Binder design against an Actinomycetes DUF6086 family protein

Target, a DUF6086 family protein or one domain of it: MSQYYEMDGETLWNPATGVSRLFLRQVADFEAELGLPSGIGPMTGDESELDAVAFGAFVKALSAWYQGLHHPVLRALSEGFVVAVLALADRAGTAWGEDVSDPQLRERVPELLRSMAR

Starting minibinder: SNETPKEAGERLKRVMAASKITDPDVKKHVLRTINGLIKAAKNPKTSAEEFLSMLDNMKEDKEEIVAAHPEYRKDAEEVLEAYQALVEAAIRAQ

Backbone model:
Amino acid sequence: MSQYYEMDGETLWNPATGVSRLFLRQVADFEAELGLPSGIGPMTGDESELDAVAFGAFVKALSAWYQGLHHPVLRALSEGFVVAVLALADRAGTAWGEDVSDPQLRERVPELLRSMAR
Amino acid sequence: SNETPKEAGERLKRVMAASKITDPDVKKHVLRTINGLIKAAKNPKTSAEEFLSMLDNMKEDKEEIVAAHPEYRKDAEEVLEAYQALVEAAIRAQ
Repeated sequence: MSQYYEMDGETLWNPATGVSRLFLRQVADFEAELGLPSGIGPMTGDESELDAVAFGAFVKALSAWYQGLHHPVLRALSEGFVVAVLALADRAGTAWGEDVSDPQLRERVPELLRSMAR
Repeated sequence: SNETPKEAGERLKRVMAASKITDPDVKKHVLRTINGLIKAAKNPKTSAEEFLSMLDNMKEDKEEIVAAHPEYRKDAEEVLEAYQALVEAAIRAQ
């Protein structure tokens, strides 16, 4: 069944199971790449709890890492995940806009938010 | 149908209340998903794309529910029909 991403009692995102499984696999991959916990918890039943402090640190590190990339294939492979994390940050009230100057990220985050079920 | 979002939401609640979906985990999930749609229908910023994503999720949930609980098929279909009616009413109201 569809899954829930939550912070402090609020549902941030309710994706379909397939979307959620892919997202969590990517979370683990980028945690390993950055050497940093994401603050996005494992599924307990159908719910993942976000830790506001750890998630905020992850958002900053991920956006800085992505914006420092010069390799075009690595940017292409990473962009979708980075946009999804920033959309989730926007839902969570986690500040991201002051750290992100990349025009494609700033364009695509609002676009993705329109399709993100709660 | 010409139901308003409020009318469709009230009917969805009645259909769910009348359903024989009694497994506590399934019931909790479906009620949460219904309440999420009702809340989204009251939010003027909710896009048609978000409503359609919510409907797609509920269609997938229905198939998973029926696969695990074939005896729930009729009730799950009735809940999905009422859920879809609220989605359609909410999109029309935009």

All structures and outcomes here were computed rather than measured, with each change judged by how a model rated the predicted interface.

1. Changing binder S to P at position 47 and M to K at 54 strengthened predicted binding. Loop residue 47 traded a hydrogen bond to the target's R114 backbone for packing against that residue. K54, in helix 3, only grazed target N14, A117 and R118, whereas methionine had rested against A117. These contacts did not explain the gain, though proline may have stiffened the loop. This variant became the baseline.

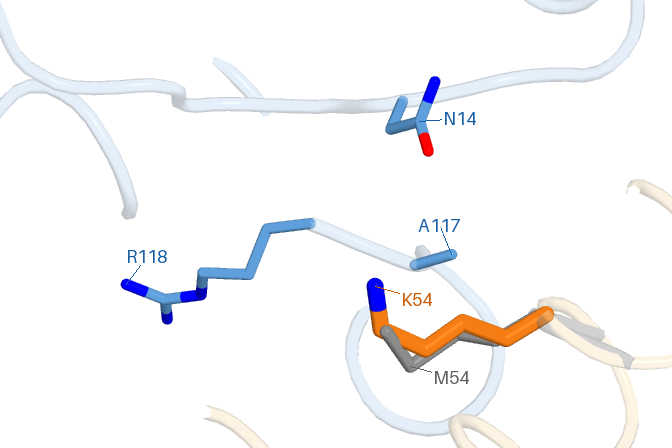
M to K at 54 near target N14, A117 and R118, with the old side chain gray, the new one orange and target residues blue. Only one of the repeated predictions is pictured each time, with dashes for its possible hydrogen bonds; the text counts only contacts that most of the models share.

2. E to D at position 50, N to E at 57 and D to L at 61 were strongly disfavored by the calculation. In helix 3, E50 had formed a salt bridge with target R91, while N57 and D61 had hydrogen-bonded to target N14 and S2, respectively. The variant could not be placed reliably, and no single substitution could be blamed.

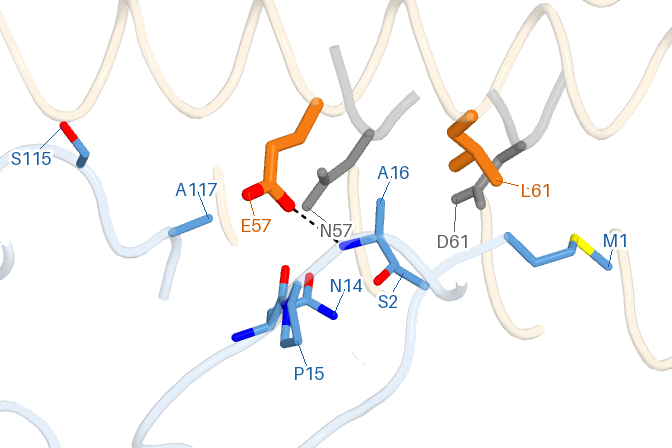
N to E at 57 and D to L at 61, with target M1, S2, N14 and A16.

3. With R to I at position 32, E to N at 64 and I to T at 65, predicted binding was much weaker and the binder's placement uncertain. R32, in helix 2, had formed salt bridges with target strand residues E6 and E47, which isoleucine cannot do. Binder E64 and I65 had both contacted target M1, so shortening them may also have mattered.

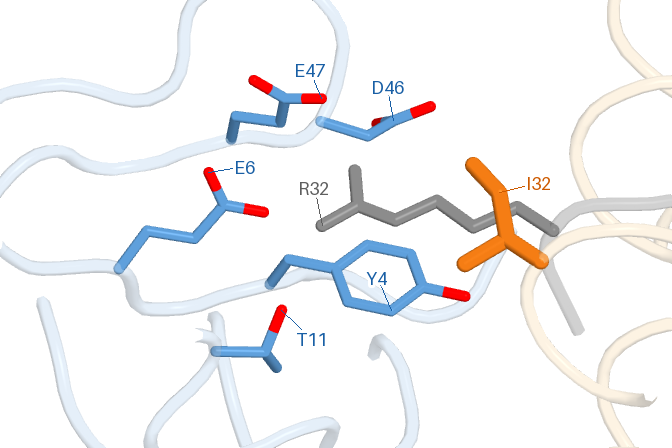
R to I at 32, with target Y4, E6, T11 and E47.

4. The calculation favored D to F at position 25 with S to T at 53. F25, in helix 2, lay against target M1 and D46, where aspartate had made no lasting contact. T53 kept serine's hydrogen bond to the target's S115 backbone and also touched A117, plausibly through its extra methyl group. Either could have helped, and both joined the baseline.

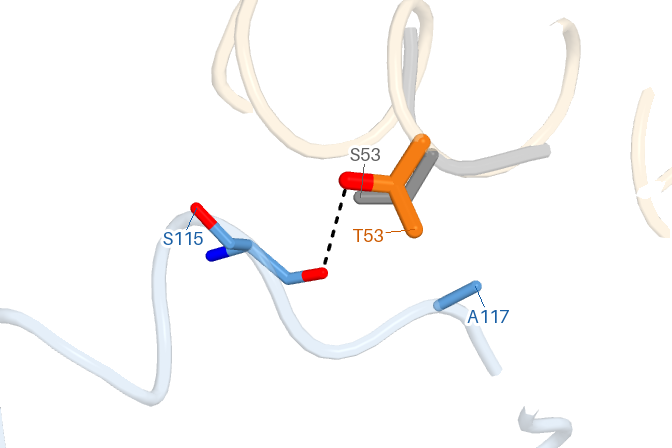
S to T at 53, with target S115 and A117.

5. P to S at position 47 with D to L at 61 greatly weakened predicted binding. S47 regained its hydrogen bond to the target's R114 backbone. L61 still touched target M1 but lost aspartate's hydrogen bonds to the backbone and side chain of S2, consistent with a need for a polar group there.

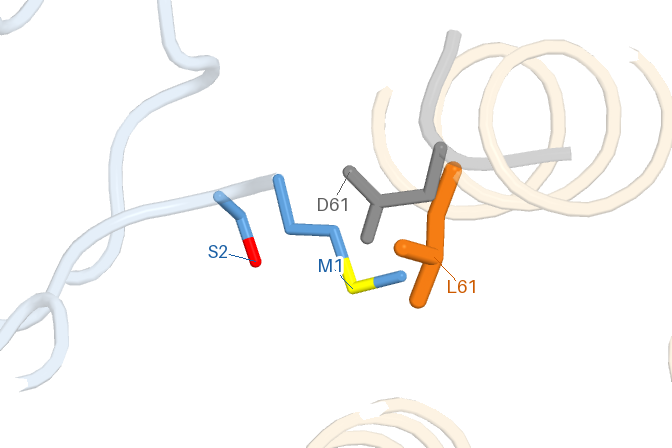
D to L at 61, with target M1 and S2.

6. D to L at position 61 with Q to E at 84 was disfavored. Position 84, in helix 4, made no lasting target contact in either form, so the hydrogen bonds to target S2, lost again, were the likelier cause. The milder drop than in variant 5 hinted that removing P47 had carried its own cost.

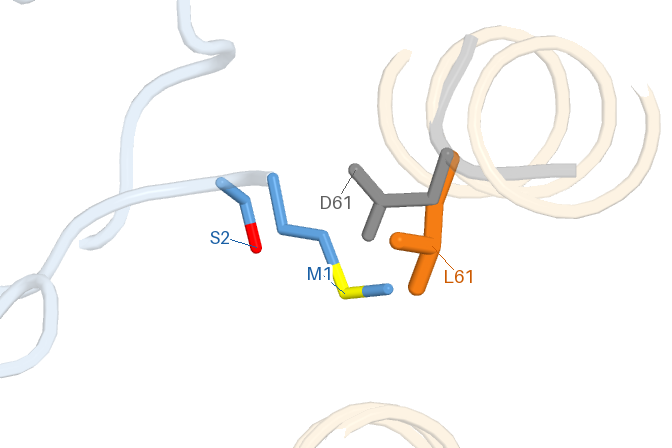
D to L at 61 beside target M1 and S2.

7. Predicted binding fell sharply with E to D at position 50 and E to H at 64. H64 kept the hydrogen bond to the target's M1 backbone. D50, however, only brushed the C-terminal stretch from R114 to R118, where glutamate had packed and hydrogen-bonded. Aspartate has the same charge but one fewer methylene, suggesting that reach mattered.

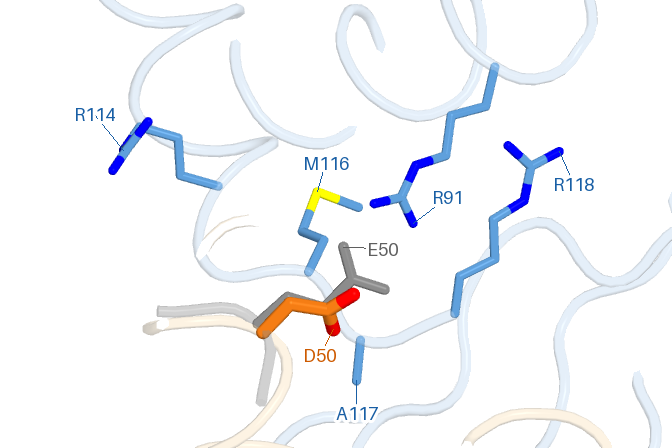
E to D at 50, with target R91, R114, M116, A117 and R118.

8. P to M at position 47 and E to M at 60 gave weaker predicted binding. M47 still lay against target R114, and M60 made fuller contact with target A16 than glutamate had. The contacts did not account for the decline, although a loss of proline's rigidity would fit variants 1 and 5.

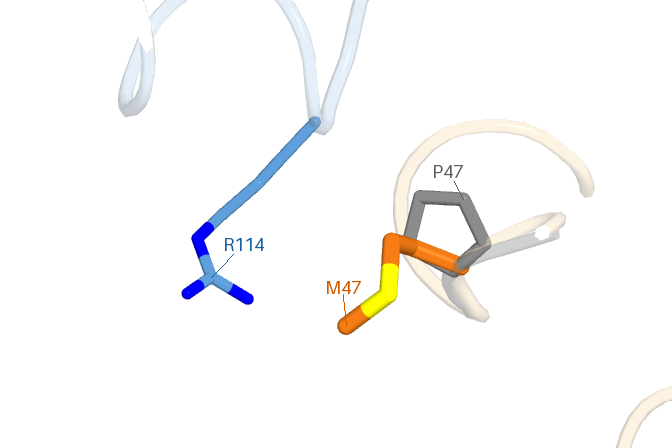
P to M at 47, with target R114.

9. V to A at position 26, E to F at 50 and E to N at 64 were heavily disfavored, leaving no dependable model of the complex. V26 had only skimmed target M1, and E64 had hydrogen-bonded to its backbone. F50 put a bulky nonpolar ring where glutamate had engaged the target's C-terminal stretch, a plausible but unseparated cause.

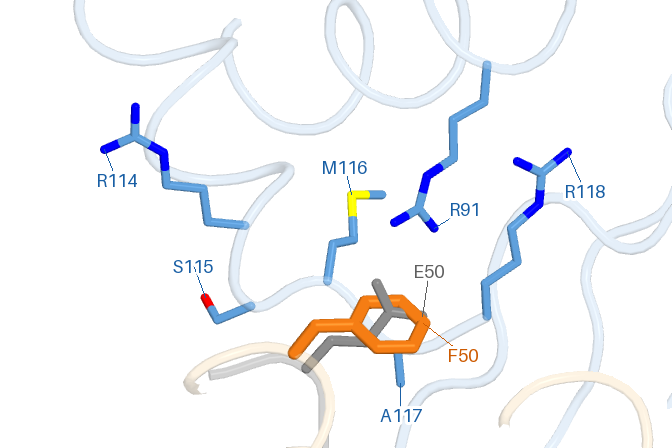
E to F at 50, with target R91 and R114 through R118.

10. G to A at position 9, T to E at 33 and E to D at 60 made predicted binding stronger. A9 made no lasting target contact, though alanine may have steadied helix 1, and D60 stayed marginal to target A16. E33 hydrogen-bonded to target Y4 as threonine had, while neighboring binder H29 gained packing and a hydrogen bond with that tyrosine, perhaps explaining the improvement. All three substitutions entered the baseline.

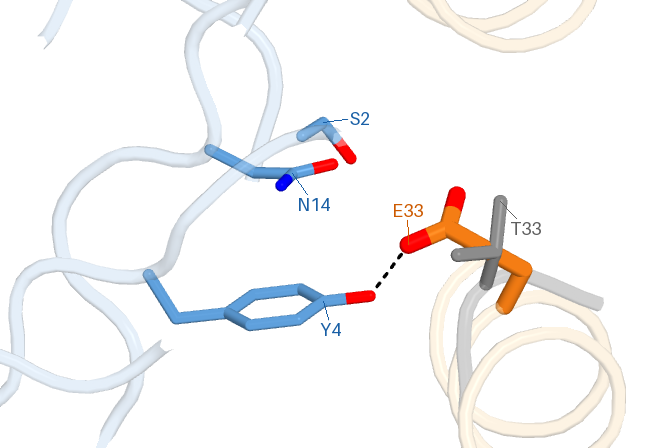
T to E at 33, with target S2, Y4 and N14.

11. The calculation strongly disfavored F to Y at position 25, H to S at 29 and R to M at 32, and the binding arrangement became uncertain. F25 had by then only grazed target M1. Serine removed the ring that had lain against target M1, S2 and Y4, and methionine removed the charge facing E6 and E47. Either loss could have undermined helix 2's grip.

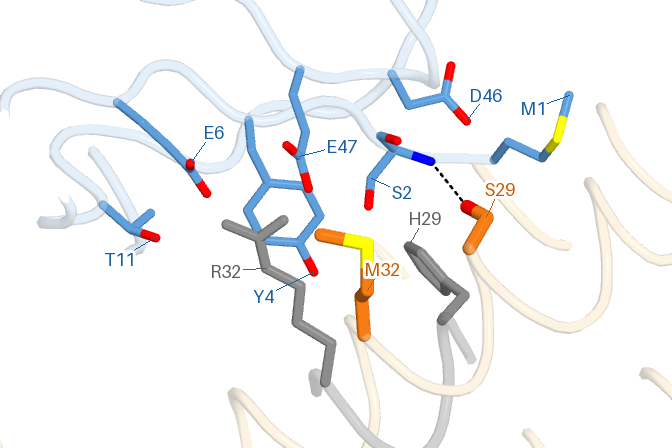
H to S at 29 and R to M at 32, with target M1, S2, Y4, E6 and E47.

12. H to Q at position 29 with E to M at 50 left predicted binding far weaker. Q29 hydrogen-bonded to target S2 and D46 but lost Y4. M50 kept the backbone hydrogen bond to target R114 and the packing against M116 and A117, yet lacked the salt bridge to R91. A side chain of similar length without the charge may not have been enough.

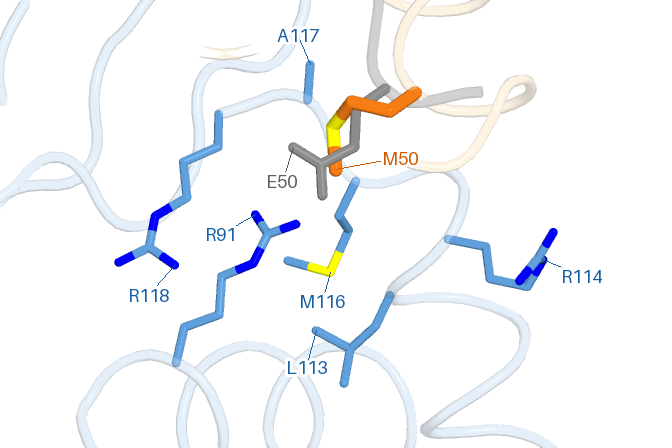
E to M at 50, with target R91, R114, M116 and A117.

13. K to R at position 39 and N to Y at 57 were strongly disfavored, with no trustworthy placement. Arginine retained the charge that had paired K39 with target E10. Tyrosine was the more drastic change, and may have crowded the spot where a small amide had bonded to the target's N14 backbone and touched A16.

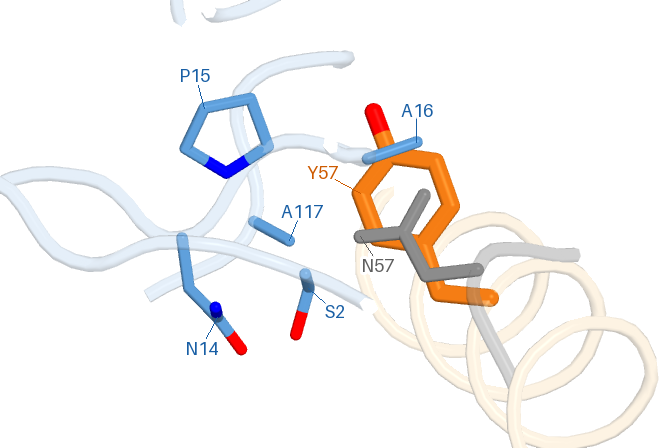
N to Y at 57, with target N14, P15 and A16.

14. Predicted binding was much weaker with H to A at position 29 and N to E at 57, and the complex could not be modelled with confidence. Alanine lacked the ring that had met target Y4. Glutamate, unlike asparagine, cannot normally donate a side-chain hydrogen bond, which the target's N14 backbone may have required.

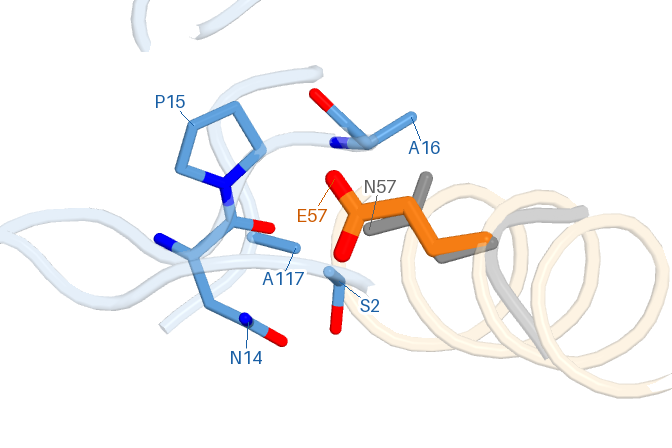
N to E at 57, laid onto the earlier design's pose, with target N14, P15 and A16.

15. F to E at position 25, E to T at 33 and K to M at 54 were disfavored. E25 made no steady target contact, and both T33 and H29 lacked hydrogen bonds to target Y4. M54 touched target A117 but lost the hydrogen bond to N14 and contact with R118 that lysine made in the baseline. The salt bridge from binder K39 to target E10 also vanished, so the cost may have been shared.

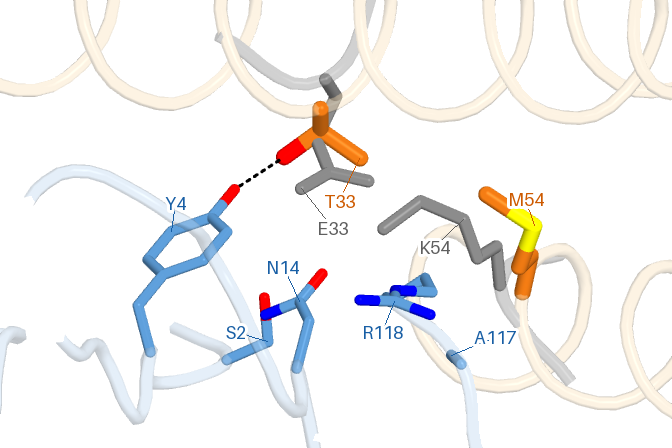
K to M at 54 and E to T at 33, with target Y4, N14, A117 and R118.

16. E to A at position 33 with K to E at 42 weakened predicted binding. Position 42 had no steady target contact in either form. A33 only brushed target Y4, and binder H29 again lost its hydrogen bond there, suggesting that E33 helped organize this site. The bonds from binder K39 to target E10 and binder K54 to target N14 also disappeared.

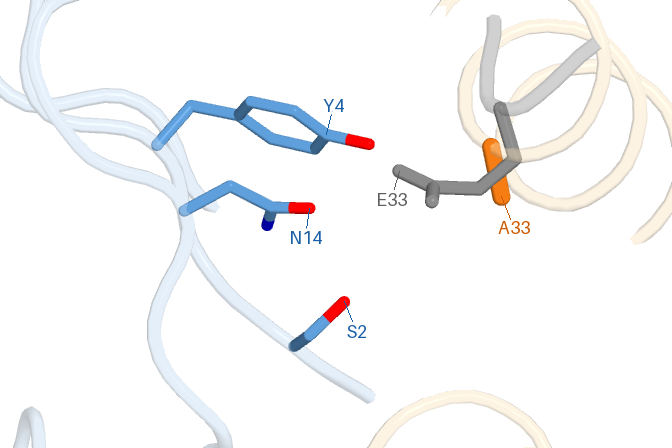
E to A at 33, with target S2, Y4 and N14.

17. H to D at position 29 with E to L at 50 was sharply disfavored and gave no reliable complex. Aspartate replaced the ring beside target Y4 with a negative charge near an acidic patch, while leucine could not pair with target R91. Both changes were plausible causes.

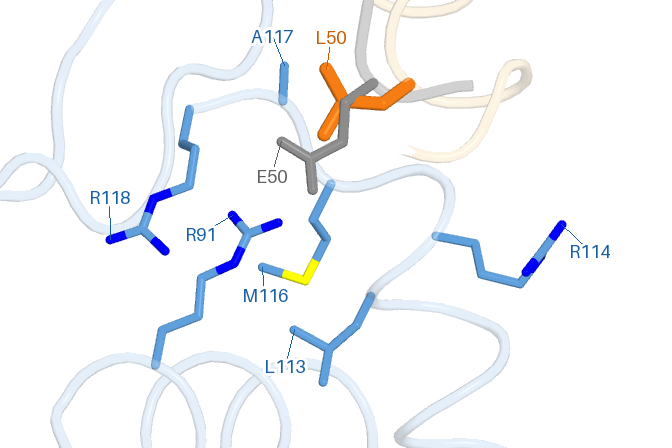
E to L at 50, with target R91, R114, M116 and A117.

Variant 10 was the best design overall, with a confidently modelled interface and much stronger predicted binding than the start. It carried the substitutions from variants 1, 4 and 10.

Final sequence: SNETPKEAAERLKRVMAASKITDPFVKKHVLREINGLIKAAKNPKTPAEEFLTKLDNMKDDKEEIVAAHPEYRKDAEEVLEAYQALVEAAIRAQ

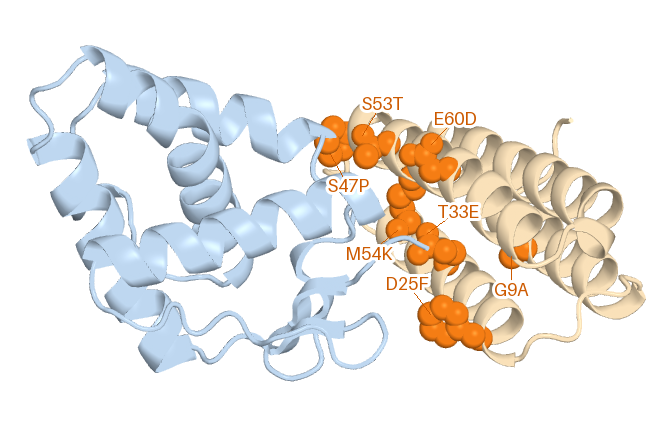
The final complex, with the target pale blue, the binder pale orange and side chains differing from the start as orange spheres.

Every variant combined substitutions, so preferences at single positions remained inferences. On binder helix 2, the predictions favored a histidine ring at 29 and glutamate at 33, both engaging target Y4, and a long positive side chain at 32 for target E6 and E47. K39 supplied the partner for target E10.

On helix 3, they favored glutamate at 50, with the reach and charge for target R91, and a small amide at 57 for the target's N14 backbone. Aspartate at 61 bonded to target S2, while E64 and I65 held target M1. P47, T53 and K54 accompanied gains along the target's C-terminal stretch.

The predictions argued against replacing H29, removing the charge at 32, shortening or neutralizing E50, enlarging N57 and putting leucine at 61. The favored variants had left all of these residues intact and changed the positions around them.